# Mutational analysis of a minibinder against a MarR family regulator

The target is a DNA-binding MarR family transcriptional regulator from Actinomycetes.

Target sequence: MDTPVEAAIRAWLRLDAAFAAFNADLMAVHGLTGAQLGMLRLVAEFGGTTTLADLRTRLSLHPASLGQLIARLADKGLVAVSPDPDDQRRRVVQLTTAGERMIAEAPLAGPVRLRQELLDPEVLASLTEGFELAVEAFGLTDYAPNGRIRR

Starting binder sequence: SFEEEFRRIVAEYEEAAESDDDDAFERMDELGDELTEAAERHFSPELFEEYLDISDRYVVYGGDLEELAEAVLRLIRRQ

Computed backbone of the complex, before any changes:
């Protein structure tokens, strides 16, 4: 059927086109980016109410912009942010009814699906290896972030 | 320059993230606001939207701060 080269290129094209189509539909139908929807789903994983501190812990050494992402979701009416009554320095984040509807209506697809589905660890390891190999095989190493920022 | 300000804020954020201090999360929030404001002043509206998308992806998909910093520095160089 396909040569190994043709098969690899076609597999990449299918994934690339699928992500493009999913993200375009998400924006057109729901007005959200994939990352914005992903954050809503993460809040839902905490039962619909959490804190910025818990989100940072779950996300590990996270970018400075978590609070700004949450604020933008609040501006869309999808979450509500309030002070933690036990520690005024913390912020409580809660899904609104609109946020819950958004999660129910949007398809569960993309990278966050891997967190919510019980995939075989061997399948996940193969995906990891395949993506890392693709960066090298496509000659994209110079474009991939490597985490080399120092003072 | 914005690049120098960006690197300073990122370094201070990492320091706060490694701290045991009770106010570390408040410090991280303040640094995040400072970083977003600096980016908004520096980038055109279109590039600022791209900055936010890059930042959001790294936040949600679990990318680390060093990877985010490298992606942002590439964006700075495009202007």
């Amino acid at each position: 059927m396909d040569t190994p080269v043709e098969a690899a290129i076609r597999a990449w094209l299918r994934l690339d086109a699928a992500f493009a189509a999913f993200n375009a539909d998400l924006m057109a139908v729901h007005g959200l980016t994939g990352a914005q929807l992903g954050m809503l789903r993460l809040v839902a994983e905490f039962g619909g109410t959490t804190t910025l501190a818990d989100l940072r812990t779950r996300l590990s050494l996270h970018p400075a912009s978590l609070g700004q992402l949450i604020a933008r979701l609040a501006d869309k009416g999808l979450v509500a942010v309030s002070p933690d009554p036990d520690d005024q320095r913390r912020r409580v984040v809660q899904l609104t009814t609109a946020g819950e509807r958004m999660i129910a209506e949007a398809p569960l697809a993309g990278p966050v699906r891997l967190r919510q589905e019980l995939l075989d660890p061997e399948v996940l390891a193969s995906l990891t290896e395949g993506f890392e190999l693709a960066v090298e095989a496509f000659g994209l190493t110079d474009y991939a972030p490597n985490g080399r920022i120092r003072r | 320059s914005f690049e120098e300000e960006f690197r300073r804020i990122v370094a201070e954020y990492e320091e706060a993230a490694e701290s045991d201090d009770d106010d570390a999360f408040e410090r991280m929030d303040e640094l995040g606001d400072e970083l977003t404001e600096a980016a908004e002043r520096h980038f055109s509206p279109e590039l600022f939207e791209e900055y936010l998308d890059i930042s959001d992806r790294y936040v949600v998909y679990g990318g680390d701060l060093e990877e985010l910093a490298e992606a942002v520095l590439r964006l700075i160089r495009r202007q």

All structures and effects on binding described here are computed, and none has been tested experimentally.

1. Versus the starting design, the F25N/E70D variant is predicted to be the stronger binder. In binder helix 2, F25 lies against target A53 and R56; N25 keeps the A53 contact and hydrogen-bonds to the arginine, plausibly a better match for its polar side chain. In helix 4, the shorter D70 retains the contact with target P145 and the hydrogen bond to the N146 backbone. Neither mutation can be credited alone, and both enter the template, the best design so far.

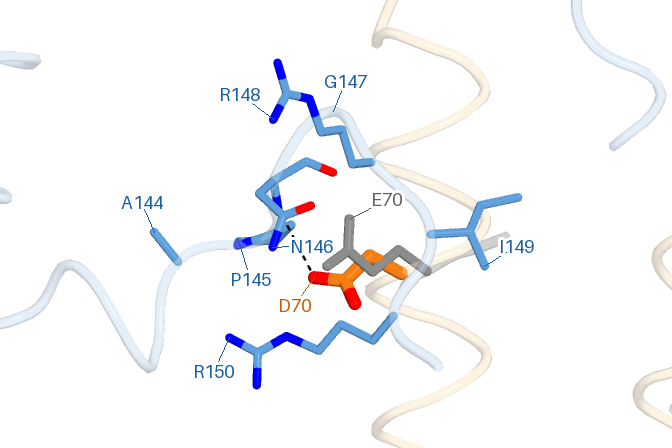
Binder mutation E70D is shown with the old side chain in gray, the new one in orange and target residues A144 to R150 in blue. Only one of the repeated predictions is pictured each time, with dashes for its possible hydrogen bonds; the text goes by what most predictions agree on, which may be fewer bonds.

2. Incorporating R7Y and D70L is expected to leave affinity about the same. Position 7, in binder helix 1, makes no lasting target contact with either side chain. L70 still rests on target P145 but cannot hydrogen-bond to N146 through its side chain, suggesting that this bond is dispensable. The template is unchanged.

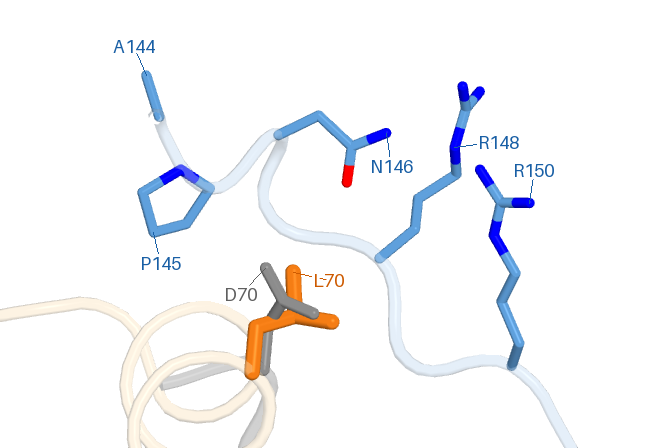
Binder mutation D70L is shown beside target A144, P145 and N146.

3. The combination E26F/L35Y/V60I, compared with the template, is predicted to reduce affinity. In binder helix 2, position 26 still only grazes target R89, while position 35 loses its marginal contact with target P63. In helix 3, I60 keeps the valine's contacts with target A35, G38, M39 and R115 and also reaches L42. These contacts do not readily explain the decline, and the mutations are discarded.

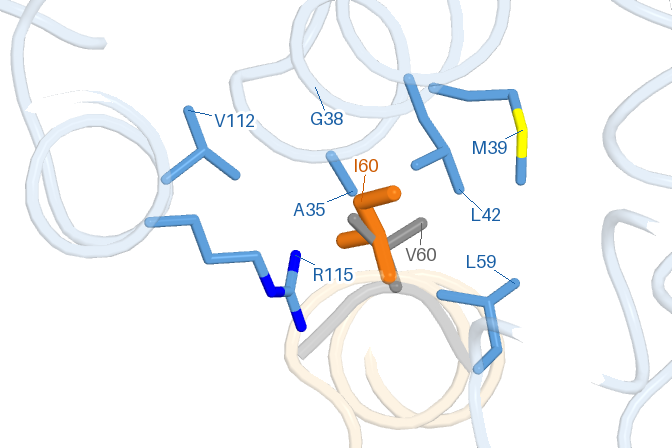
Binder mutation V60I is shown among target A35, G38, M39, L42 and R115.

4. Versus the template, the R7L/D33K variant is modeled as about an equally good binder. Position 7 again has no stable partner. In binder helix 2, K33 replaces the aspartate's hydrogen bond to target Q68 with packing, which suits lysine's long aliphatic stem and may compensate. Neither mutation is kept.

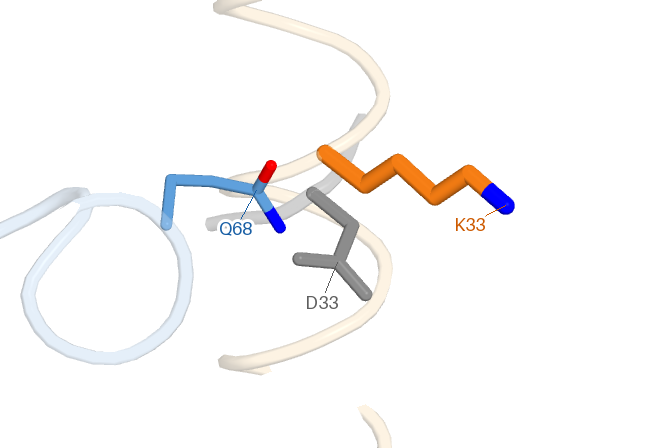
Binder mutation D33K is shown next to target Q68.

5. Introducing R7W, E26Q and E67Y is not expected to alter affinity appreciably. Binder W7 does not engage the target, and Q26 only brushes target R89. In helix 4, E67 touches target P145 and N146, whereas Y67 touches only P145, so the aromatic ring brings no evident advantage. The template stands.

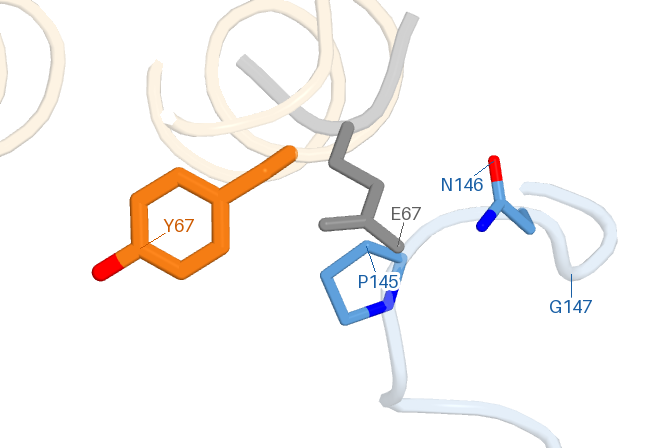
Binder mutation E67Y is shown with target P145, N146 and G147.

6. Together, V10W, D53S and V60R are predicted to reduce affinity greatly relative to the template. Beforehand, binder V10 rests on target P63, D53 grazes target T33, and V60 sits against target A35, G38 and M39. The variant cannot be placed reliably on the target, so its contacts are unknown. A long, charged arginine may suit the nonpolar patch poorly, although the bulky W10 could also interfere. All three are dropped.

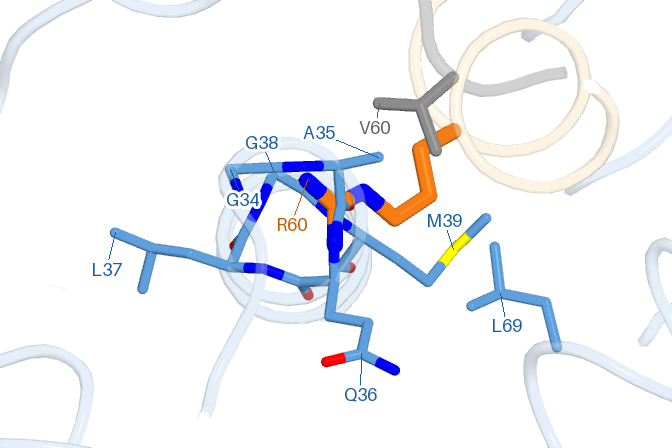
Binder mutation V60R is shown near target A35, G38 and M39, with the variant laid onto the template's pose.

7. Versus the template, the L35F/Y61S/D70W variant is predicted to be a far weaker binder. No dependable binding mode emerges. In the template, Y61 of helix 3 lies against target P111 and V112, hydrophobic packing that a small serine probably cannot supply. Added bulk at position 35, near target P63, or at position 70, beside target P145, may also contribute. The template is retained.

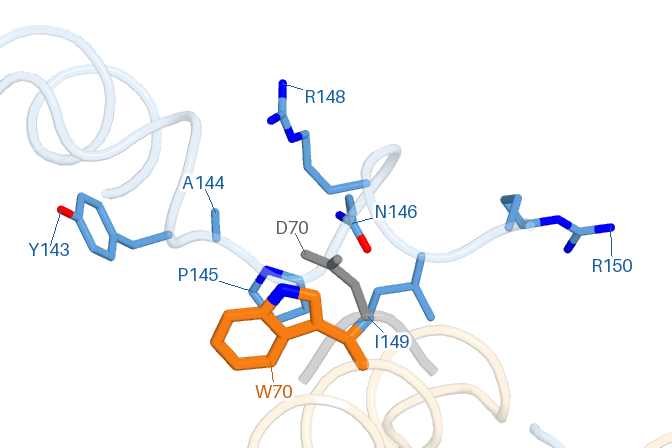
Binder mutation D70W is shown with target Y143, A144, P145 and N146.

8. Incorporating E66R and R74E, both in helix 4, is expected to reduce affinity. Binder E66 only skims target N146 and I149, but R74 lies against target Y143 and hydrogen-bonds to the D142 backbone. Neither replacement holds a steady contact. Glutamate cannot donate a hydrogen bond as arginine does, making R74E the likelier cause, though it is not tested alone. Neither is carried forward.

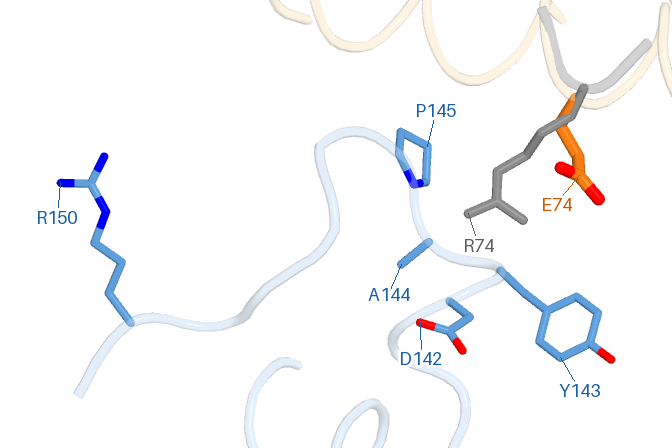
Binder mutation R74E is shown near target D142, Y143 and A144.

9. The set Y13R/A69I/D70E, compared with the template, is predicted to roughly preserve affinity. In binder helix 1, Y13 lies against target H62 and P63; R13 keeps the proline contact and hydrogen-bonds to the H62 backbone, perhaps an even exchange. Position 69 loses a faint contact with target I149, and E70 reproduces the contacts of D70. The template does not change.

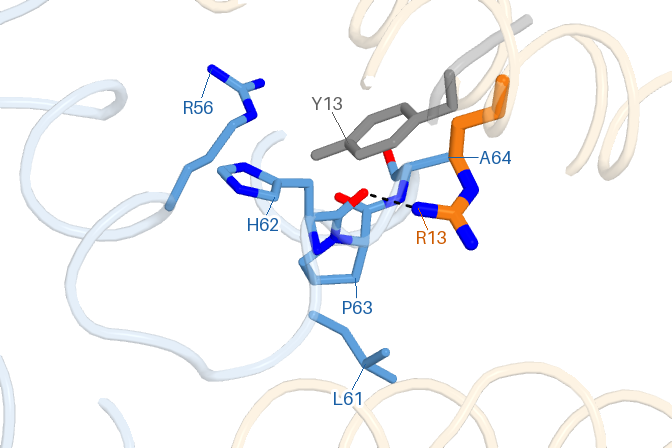
Binder mutation Y13R is shown beside target H62, P63 and A64.

10. Versus the template, the D22H/N25D/D64A variant is computed to bind about equally well. Binder D25 turns the hydrogen bond with target R56 into a salt bridge, which may add little because binder D29 already pairs with that arginine. Loop positions 22 and 64 stay at the fringe of the interface. The variant is set aside.

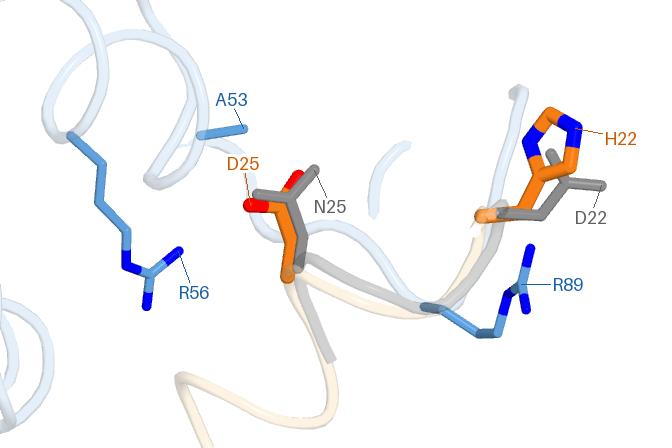
Binder mutations N25D and D22H are shown with target A53, R56 and R89.

11. Introducing L35K, Y61S and D70E is expected to reduce affinity sharply. The model gives no trustworthy placement. Binder E70 is tolerated in trial 9, so suspicion falls on the other two. As in trial 7, S61 would forfeit the ring that meets target P111 and V112, but both trials also replace L35, which scarcely reaches the target and might support the binder's fold. None is adopted.

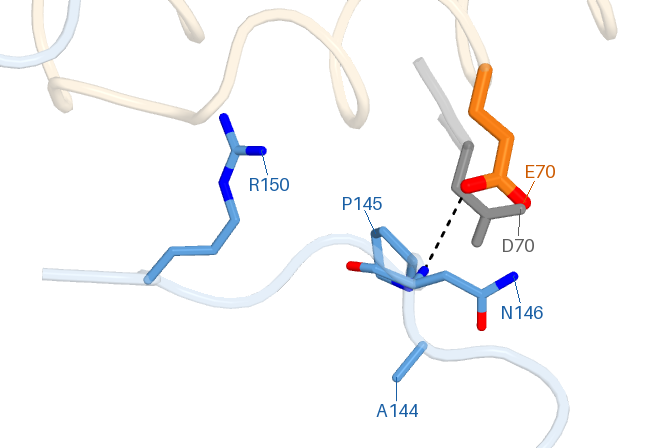
Binder mutation D70E is shown beside target A144, P145, N146 and R150.

12. The combination D56M/V60Y/D64Y is predicted to lower affinity far below the template's. Its bound position is unresolved. In the template, D56 of helix 3 touches target L69 and forms a salt bridge with target R72, which neutral methionine cannot make. Tyrosine may also be too large for the site of V60, while loop residue D64 has only a glancing contact with target H62 to lose. The template is kept.

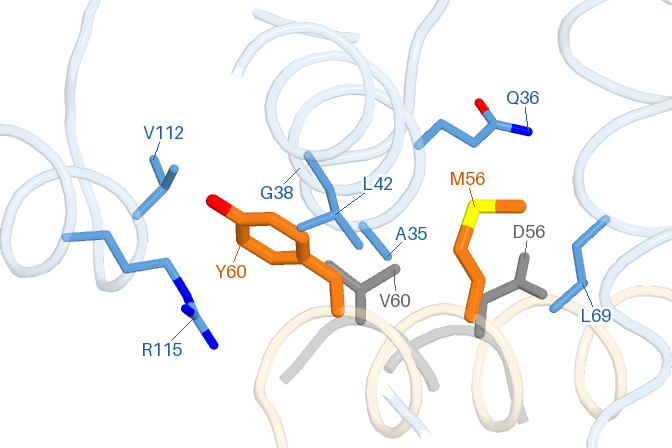
Binder mutations V60Y and D56M are shown among target A35, G38, L69 and R115.

13. Versus the template, the S55A/E66D variant is predicted to be a comparable binder. Position 55, in helix 3, remains in marginal contact with target S65. D66 trades light contacts with target N146 and I149 for packing against G147, with no apparent net benefit. Neither mutation is retained.

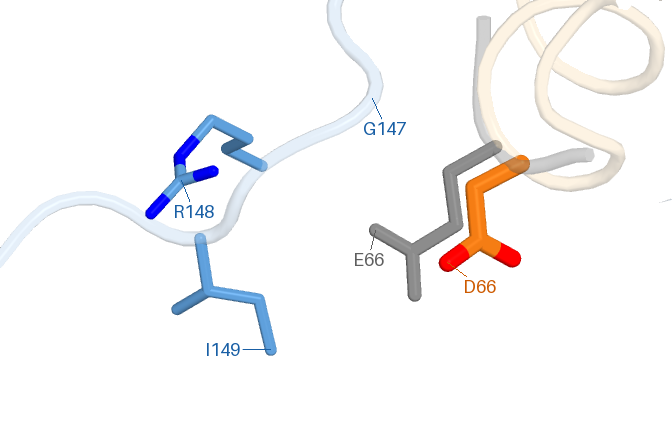
Binder mutation E66D is shown with target G147, R148 and I149.

14. Incorporating R57P and L73F is expected to weaken binding severely. The binder shifts on the target. Whereas R57 only grazes target A35, P57 meets A35, G38, M39 and L59, and F73 loses the leucine's contact with target I149. Despite new contacts elsewhere, binder D56 parts from target L69 and R72, and binder D33 from target Q68. Proline lacks a backbone amide hydrogen and may distort helix 3. Both mutations are rejected.

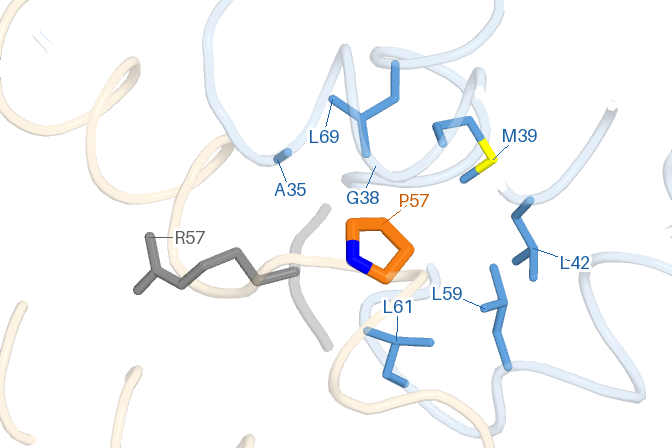
Binder mutation R57P is shown near target A35, G38, M39 and L59, with the old binder laid onto the new pose.

15. The set A16V/D33K/D64P, compared with the template, is predicted to enhance affinity. Position 16, in helix 1, still has no stable target contact, though neighboring A17 now meets target H62. K33 again exchanges a hydrogen bond for packing against target Q68, and the slight contact at position 64 moves from target H62 to L61. Since D33K brings no gain alongside R7L in trial 4, a stiffer loop or better-seated helix may be responsible, but no mutation is isolated. All three join the template.

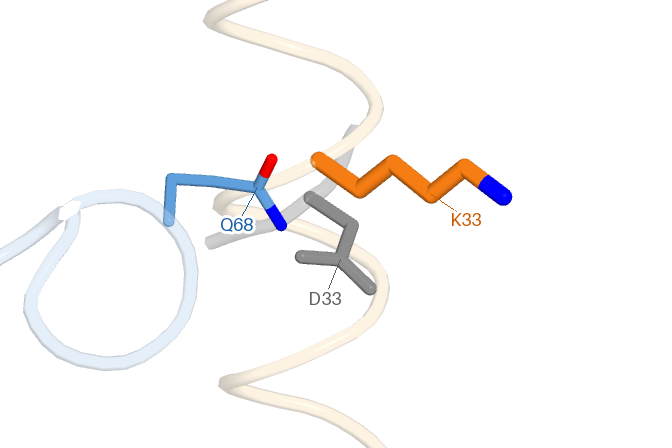
Binder mutation D33K is shown beside target Q68.

16. Versus the updated template, the L68F/A71V variant is predicted to be the stronger binder. In helix 4, A71 hardly reaches target P145, whereas the larger V71 rests against its nonpolar ring. Position 68 has no persistent target contact before or after, so any effect there is presumably indirect. Closer packing on the proline is a plausible but unisolated cause, and both mutations are kept.

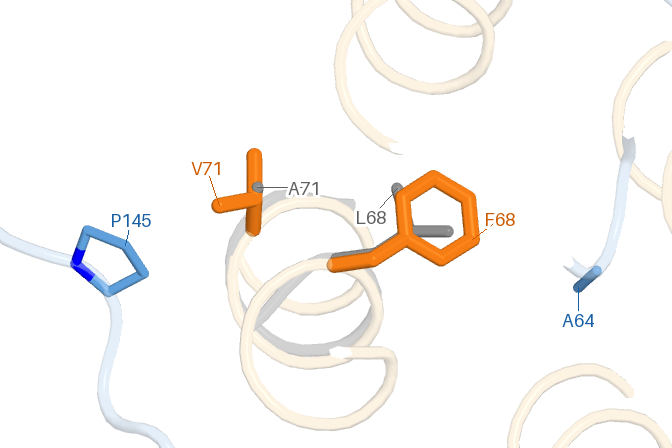
Binder mutations A71V and L68F are shown with target A64 and P145.

The best design is that of trial 16, which carries A16V, F25N, D33K, D64P, L68F, E70D and A71V and is predicted to bind far more strongly than the starting design.

Final binder sequence: SFEEEFRRIVAEYEEVAESDDDDANERMDELGKELTEAAERHFSPELFEEYLDISDRYVVYGGPLEEFADVVLRLIRRQ

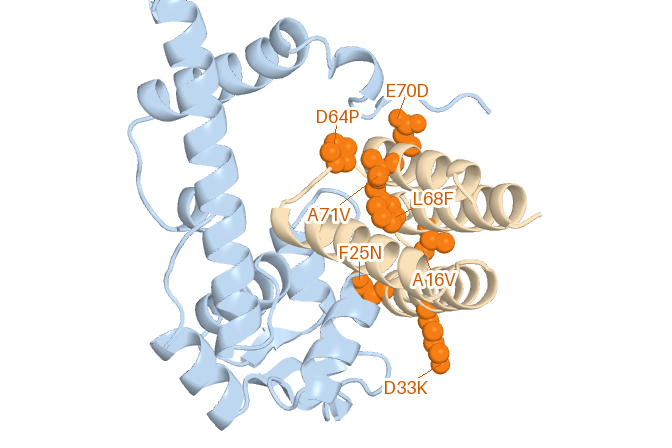
The final complex is shown with the target in pale blue, the binder in pale orange and side chains that differ from the start as orange spheres.

The predictions favor an interface centered on binder helix 3: an acidic D56 for target R72, a nonpolar V59 for target P63, L66 and L69, a compact V60 for target A35, G38 and M39, and an aromatic Y61 for target P111 and V112. In helix 4, they favor a small hydrophobic V71 against target P145 and a hydrogen-bond donor, R74, for the target backbone around Y143. In helix 2, polar N25 and acidic D29 complement target R56, while Y13 and A17 of helix 1 cover target H62. Binder V16, K33, P64 and F68 accompany predicted gains without individual proof, and positions 7 and 70 accept several side chains. Although every trial combines mutations, the predictions argue against enlarging V60, removing the charge of D56, reversing that of R74, replacing Y61 with serine alongside changes to L35, or placing proline within helix 3.